The target was a peptidase A2 domain-containing protein from Actinomycetota.

Target sequence: MAQPTRAPGQRRHVPGSALRRRGAGRGTHVKFSFLELPGQPLPLARPVVPVQVEDLQDAPQLCLVDTGSTHNRFGAWLARAVGIDLSEIEPVQIALGGGLTSAFHTRADLTIAGTRYDAPVTFCDPWPYAFHLLGQEGFLRYFRLEVCAAEFWLDLTPE

Starting minibinder sequence: SEELNRAARIAKKIAEKSPRKDVEVIEENGWVRVKAGGRGQVALRPDGKYPSINPEEDEDEAIELAKKLIEKLREEQ

Structure prediction before any mutation:
């Protein structure tokens, strides 16, 4: 097994740009470089992936990979942008970002790393972030995740 | 960079047409942000990718601003 956390040969300045596709094992995997998120107090690159929600192909959303979140959580503004009606959904109050938010549980098509699938999602209002969250239900159940924070990349393989 | 400077110029032109009084365009860590007050309404990369929206108020305005920014950034490529 290759050294997954850190190569002694230094950083080759190359995390995340090589896309590997394989038909063997669990299917094609995709590597992503960490990115700095806007509006954050620390200019630290974070493990993020682009996600297309529904048919919004020209505006994929940045989502933080958050293994501590039970669900995929999106700002409710995104539901409006893609035409998902939340008015008939009974919200659940949850704690988020140091406050309370109304969480609307539903489903949406997500396209992540070239794979489109129907997923449970949560839209939240108010939404305190300039990015969204990918959690356990609807994301980590569907992908094998490998993270090398020392080299600022993550790798997703569909399960 | 030239792409970031271009994107900021486009954002400033669009922001000048906003009815909001406290709109500011800043460049931050490779992002172009259009802020209202102390929080960003929209942020995106110079090529219009990955629009990030944080509209605590005026959601419709933030969505429309993002659409205009994306359109103009891609139109002038």
């Amino acid at each position: 097994m290759a050294q997954p956390t850190r190569a002694p040969g230094q950083r080759r300045h190359v995390p995340g740009s090589a896309l590997r596709r394989r038909g063997a094992g669990r299917g094609t995997h995709v590597k992503f470089s960490f990115l700095e998120l806007p509006g954050q107090p620390l200019p630290l690159a974070r493990p993020v992936v682009p996600v297309q929600v529904e048919d919004l192909q020209d505006a994929p959303q940045l989502c933080l990979v958050d293994t501590g979140s039970t669900h995929n959580r999106f700002g409710a503004w995104l539901a409006r942008a893609v035409g998902i009606d939340l008015s008939e959904i009974e919200p659940v109050q949850i704690a988020l970002g140091g406050g309370l938010t109304s969480a609307f549980h539903t489903r949406a098509d997500l396209t992540i790393a070239g794979t489109r699938y129907d997923a449970p999602v949560t839209f939240c209002d108010p939404w305190p972030y300039a990015f969204h969250l990918l959690g356990q239900e609807g994301f980590l159940r569907y992908f094998r995740l490998e993270v090398c924070a020392a080299e600022f990349w993550l790798d997703l393989t569909p399960e | 960079s030239e792409e970031l400077n271009r994107a900021a110029r486009i954002a400033k032109k669009i922001a000048e047409k906003s009815p909001r009084k406290d709109v500011e365009v800043i460049e931050e860590n490779g992002w172009v942000r259009v802020k209202a007050g102390g929080r960003g309404q929209v942020a995106l990369r110079p090529d219009g990718k990955y629009p990030s929206i944080n509209p605590e108020e005026d959601e419709d305005e933030a969505i429309e601003l993002a659409k205009k920014l994306i359109e103009k950034l891609r139109e002038e490529q």

Every statement about binding rests on a predicted interface, with structures and outcomes alike computed rather than measured.

The first candidate carried Ile70His, replacing a residue in the binder's second helix that only grazed the target's Ala59. Predicted binding fell sharply, and the starting sequence remained the working design. No reliable bound arrangement emerged, and so slight an original contact did little to explain the loss.

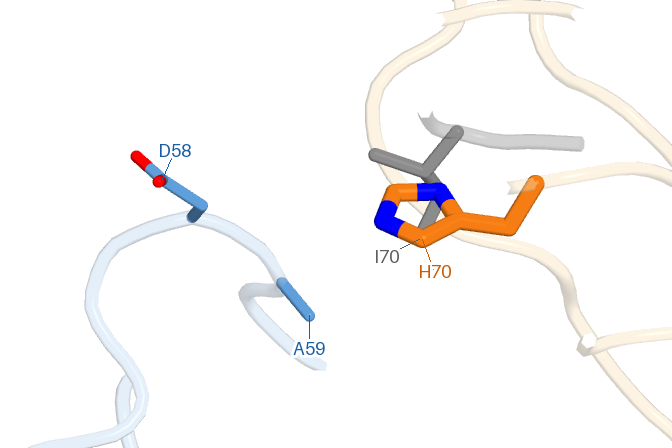
Ile70His beside the target's Asp58 and Ala59, with the old side chain gray, the new one orange and target residues blue. Only one of the repeated predictions is pictured each time, with dashes for its possible hydrogen bonds; the text goes by what most predictions agree on, which may be fewer bonds.

Trp31Phe/Ile70His paired that replacement with one in the binder's second strand, where Trp31 hydrogen-bonded to the backbone of the target's Glu36 and packed against its Pro38 and Leu62. This variant was predicted to bind far less strongly than the working design, again without a credible complex. Phenylalanine cannot donate that hydrogen bond, but His70 alone had already produced such a loss, so Phe31 could not be judged.

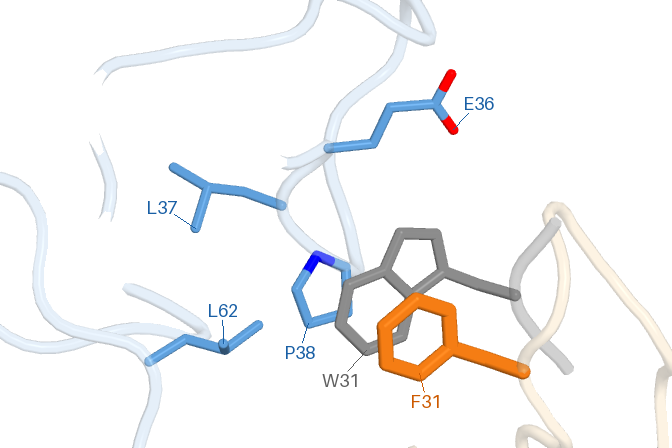
Trp31Phe with the target's Glu36, Leu37, Pro38 and Leu62.

In Trp31Phe/Pro51Val, the second replacement lay in the binder's fourth strand, where Pro51 rested against the target's Ala59. The modelled interface bound better, and this became the working design. Phe31 gave up the hydrogen bond but kept the packing against Pro38 and Leu62. Val51 contacted the target's Ala59 and Pro60 and formed backbone hydrogen bonds with its Pro60 and Leu62. Nearby, the binder's Tyr50 traded the target's Pro60 for Val48 and Val49, while binder residues 52 and 54 lost packing against Ala130 and Tyr129, respectively. Valine supplies the backbone NH that proline lacks and suits an extended strand, a plausible source of the gain, although neither replacement was tested alone.

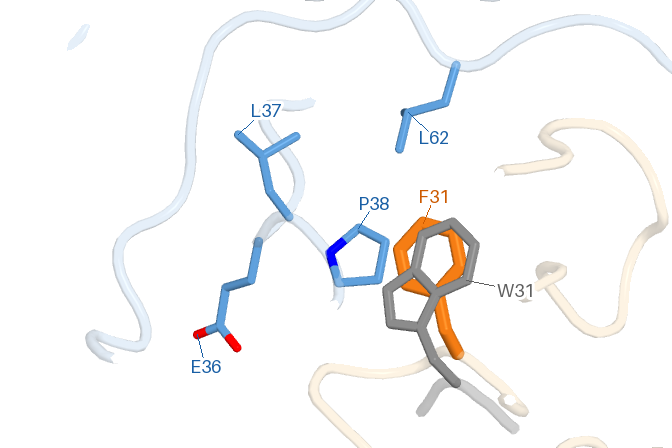
Trp31Phe, from the Trp31Phe/Pro51Val candidate, with the target's Glu36, Leu37, Pro38 and Leu62.

Lys67Asp reversed a charge in the second helix, at a residue that brushed the target's Leu56. Relative to the working design, predicted affinity was greatly lowered. No dependable pose was found. A short carboxylate may have been unwelcome near a target loop that contained the acidic Asp58.

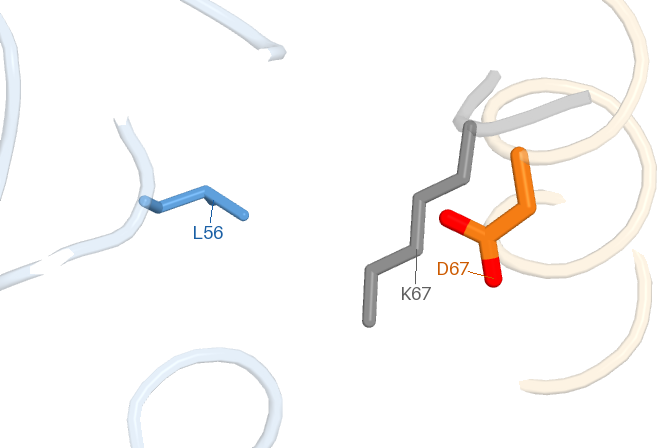
Lys67Asp near the target's Leu56, with the variant laid onto the earlier design's pose.

Pro55Met/Ile70Val altered both a proline packed against the target's Trp77 and the isoleucine, which now lightly touched the target's Asp58. Computed binding dropped steeply. The pair had no convincing placement on the target. Losing a rigid ring beside the tryptophan might have mattered, but the two effects could not be separated.

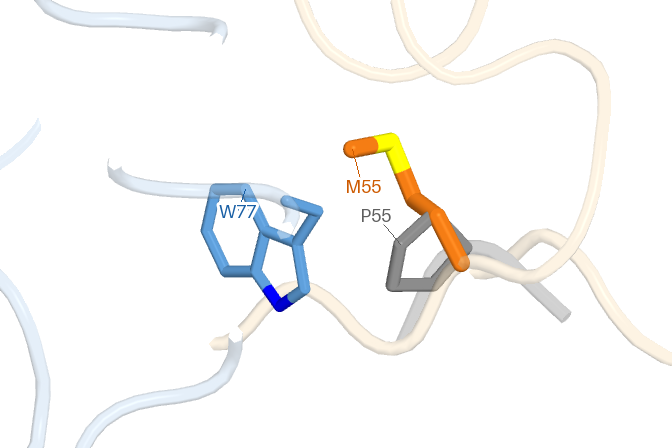
Pro55Met beside the target's Trp77.

Asn54Arg changed a fourth-strand residue that no longer made steady contact with the target. The variant was expected to bind more strongly than the working design, and took its place. Arg54 packed against the target's Ala130, suggesting that the longer side chain reached a surface that asparagine had left uncovered.

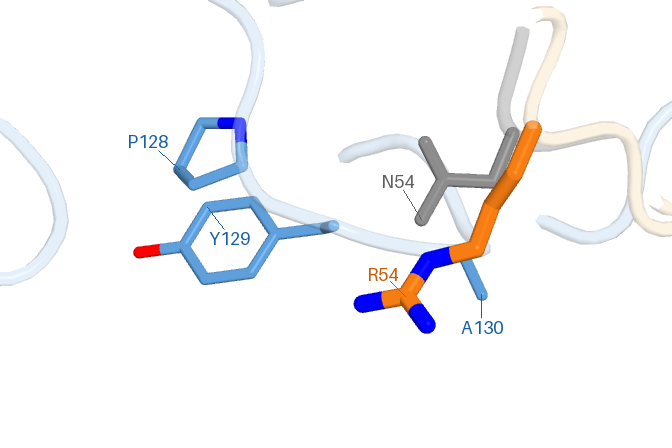
Asn54Arg with the target's Pro128, Tyr129 and Ala130.

Ile63Phe enlarged a second-helix residue that lay against the target's Trp77 and Ala81. The resulting interface was predicted to bind much worse. Phe63 lost both contacts and met the target's Leu56 instead. The aromatic ring was probably too bulky for the space beside the target helix.

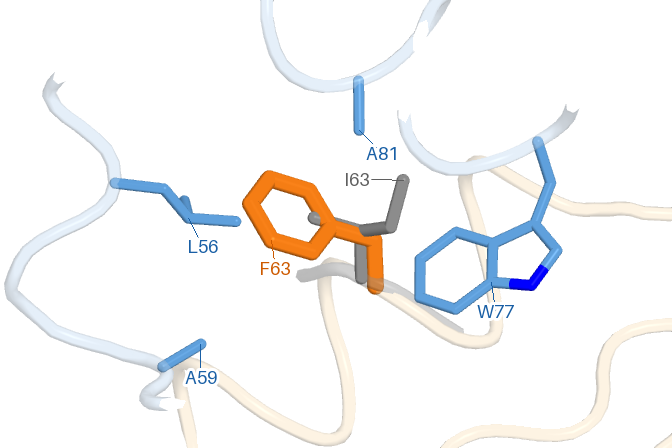
Ile63Phe among the target's Leu56, Ala59, Trp77 and Ala81.

Pro55Val changed only the proline that packed on the target's Trp77. Compared with the working design, modelled affinity was lowered. Val55 still touched Trp77, and the binder's Glu59 added packing against the target's Arg80, so lost contacts were not the explanation. Proline's ring shape or its restraint of the backbone may have helped, which would also fit the earlier methionine variant.

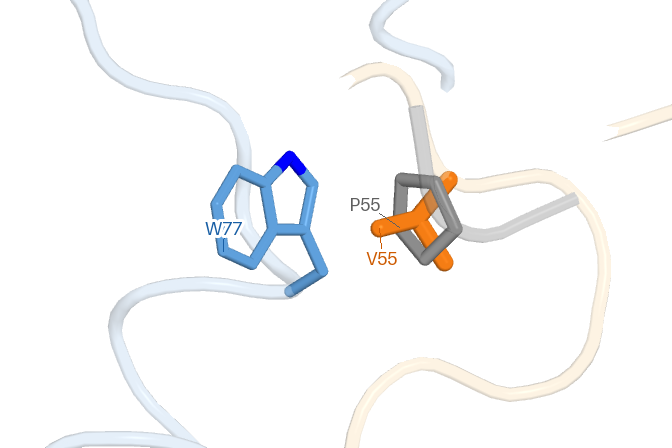
Pro55Val beside the target's Trp77.

Lys49Glu reversed the charge of a binder loop residue that skimmed the target's Pro50 and Pro60. Predicted binding went down substantially. Glu49 made the same faint contacts, which left the loss unexplained, though a longer-range electrostatic effect was possible.

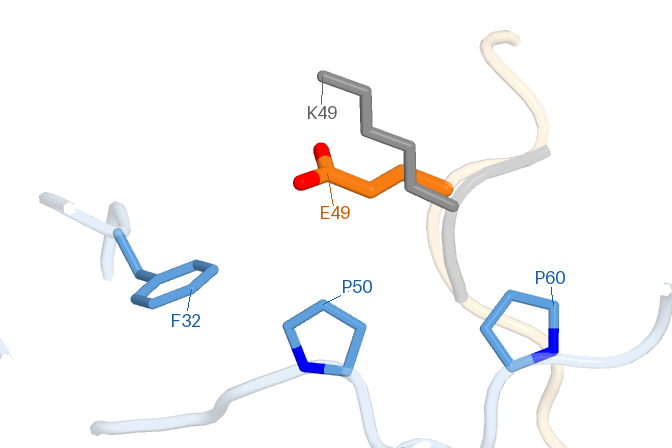
Lys49Glu with the target's Phe32, Pro50 and Pro60.

Arg45Thr shortened a binder loop residue that packed against the target's Leu35. This candidate was computed to bind more strongly and became the working design. Thr45 scarcely reached Leu35, so the gain came with less direct contact. Removing a large, charged group from beside a nonpolar side chain may have been worth more than the packing it provided.

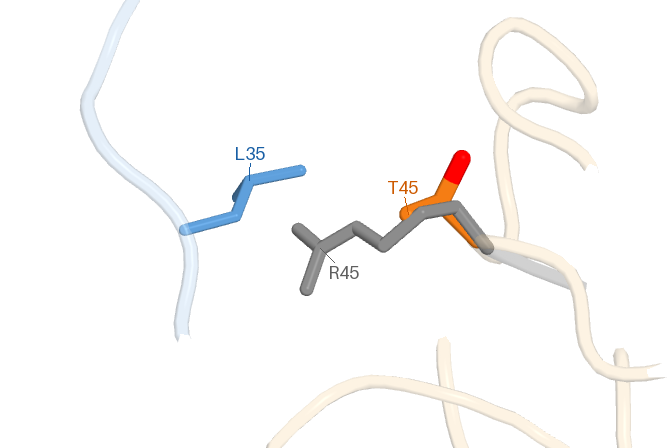
Arg45Thr near the target's Leu35.

Asn29His/Lys49Ile changed two binder loop residues, the asparagine lying against the target's Glu36 and the lysine at the fringe of its Pro50 and Pro60. The predicted interface bound far worse. No trustworthy complex was obtained. A second loss on replacing Lys49 hinted that the lysine mattered, but His29 could equally have been responsible.

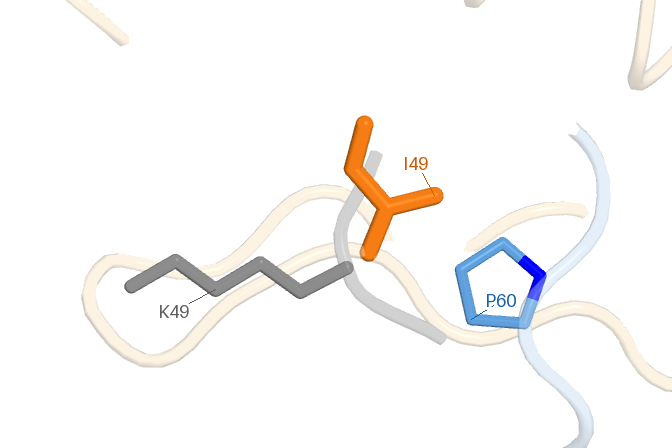
Lys49Ile near the target's Pro60.

Ser52Asn replaced a fourth-strand serine that hydrogen-bonded to the backbone of the target's Ala130. Against the working design, expected affinity was severely reduced. The variant found no well-defined pose. Asparagine can also form hydrogen bonds, but its larger amide probably could not fit where the small hydroxyl had approached the target backbone.

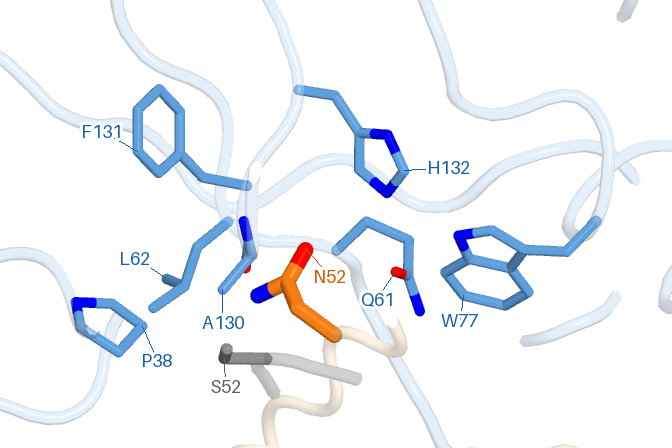
Ser52Asn with the target's Pro38, Gln61, Leu62, Trp77, Ala130, Phe131 and His132.

Ile63Val/Ile70His made two replacements in the second helix. Ile63 had packed against the target's Trp77 and Ala81, while Ile70 only grazed its Asp58, Ala59 and Pro60. Modelled binding went up, and both were carried into the working design. Val63 kept Trp77 but let go of Ala81, and His70 packed against Asp58 and Pro60. Histidine here had twice accompanied large losses, so its effect apparently depended on its surroundings. The smaller valine or the replacements adopted earlier may have let the ring settle against the target loop, though neither member of the pair could be credited alone.

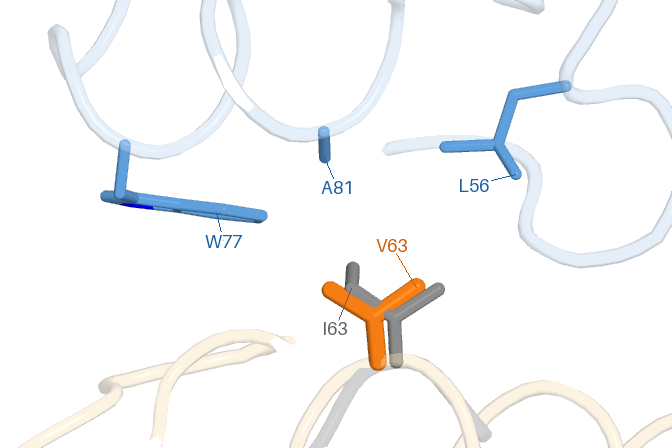
Ile63Val with the target's Leu56, Trp77 and Ala81.

Glu76Ala removed a charge near the binder's C-terminus, at a residue with no steady target contact. The variant was predicted to bind more strongly than the working design and replaced it. Ala76 made no steady contact either, so the interface offered no explanation. Alanine's preference for helices or the change in net charge might have acted indirectly.

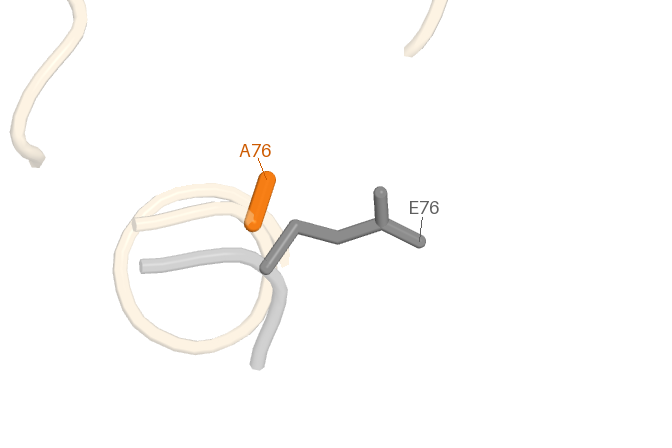
Glu76Ala, with no target residue close enough to be drawn.

Glu28Lys/Glu59Asp changed two binder glutamates. Glu28, in the first strand, barely reached the target's Gly39, whereas Glu59, in the second helix, packed against its Trp77 and formed a salt bridge with its Arg80. The computed interface bound much worse. No reliable arrangement remained. Aspartate keeps the charge but is one methylene shorter and may have been unable to serve both partners, although the reversal at position 28 could also have contributed.

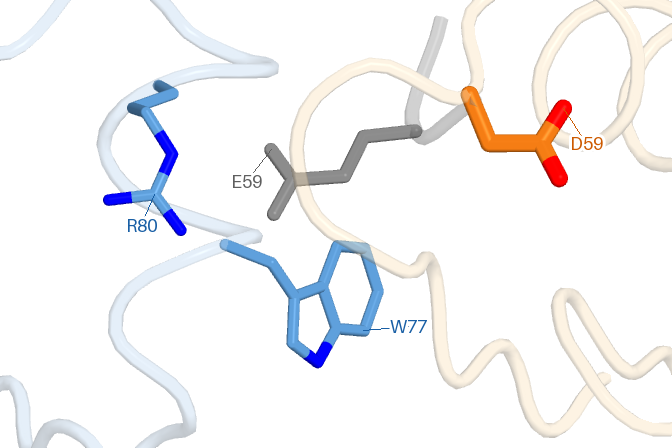
Glu59Asp with the target's Trp77 and Arg80, the variant laid onto the earlier design's pose.

Lys49Arg/Lys67Gln replaced the binder lysine that skimmed the target's Pro50 and Pro60, and the one that by now packed against its Asp58. Relative to the working design, predicted affinity was sharply lowered. There was no credible pose. Like aspartate before it, Gln67 removed a positive charge near Asp58, a possible cause. Arg49 kept its charge but changed shape, and could not be excluded.

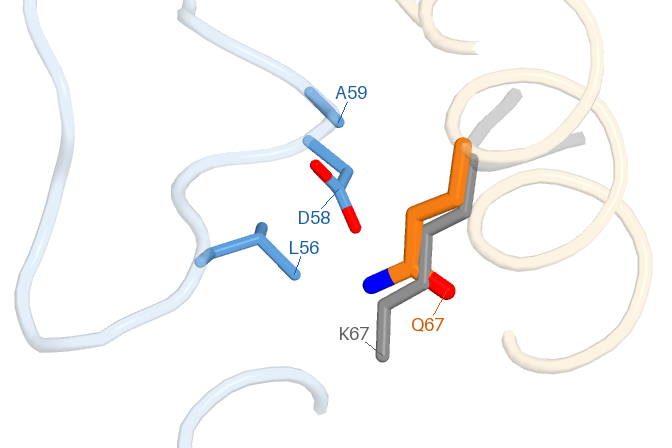
Lys67Gln with the target's Leu56, Asp58 and Ala59.

The best design overall therefore carried Trp31Phe/Arg45Thr/Pro51Val/Asn54Arg/Ile63Val/Ile70His/Glu76Ala. It was predicted to bind far better than the starting sequence, with a confidently modelled interface.

Final minibinder sequence: SEELNRAARIAKKIAEKSPRKDVEVIEENGFVRVKAGGRGQVALTPDGKYVSIRPEEDEDEAVELAKKLHEKLREAQ

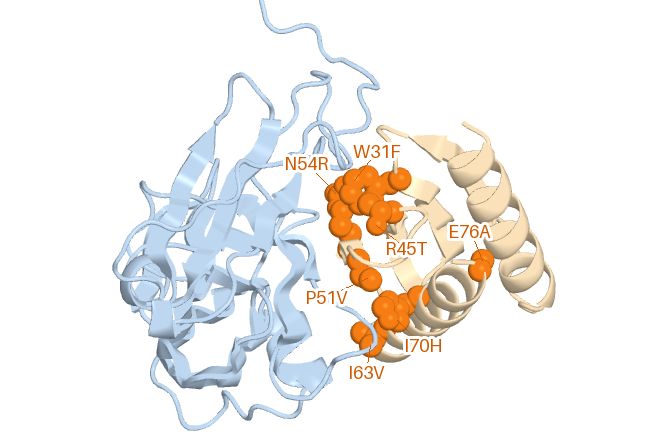
The whole final complex, with the target pale blue, the binder pale orange and side chains that differ from the start shown as orange spheres.

For this target, the predictions favored a binder built around its fourth strand, with Val51 hydrogen-bonding through its backbone to the target's Pro60 and Leu62, a small Ser52 bonding to the backbone of Ala130, and a long Arg54 lying against Tyr129 and Ala130. Two binder aromatics covered the adjoining nonpolar surface, Phe31 on the target's Pro38 and Leu62, and Tyr50 on its Leu35, Val48, Val49, Pro50 and Leu62. The target's Trp77 was met by the binder's compact Ile53, Pro55 and Val63, and by Glu59, which also paired with the target's Arg80. Tyr50 and Ile53 were never varied, so their roles rested on contacts alone.

At the edges, the predictions favored keeping the binder's Lys49 and Lys67, and accepted threonine at 45 and alanine at 76. His70 against the target's Asp58 and Pro60 was favored only alongside Val63 and the earlier replacements. They disfavored larger side chains at binder positions 52 and 63, loss of the proline at 55, and acidic residues at 49 or 67, with more tentative evidence against shortening Glu59.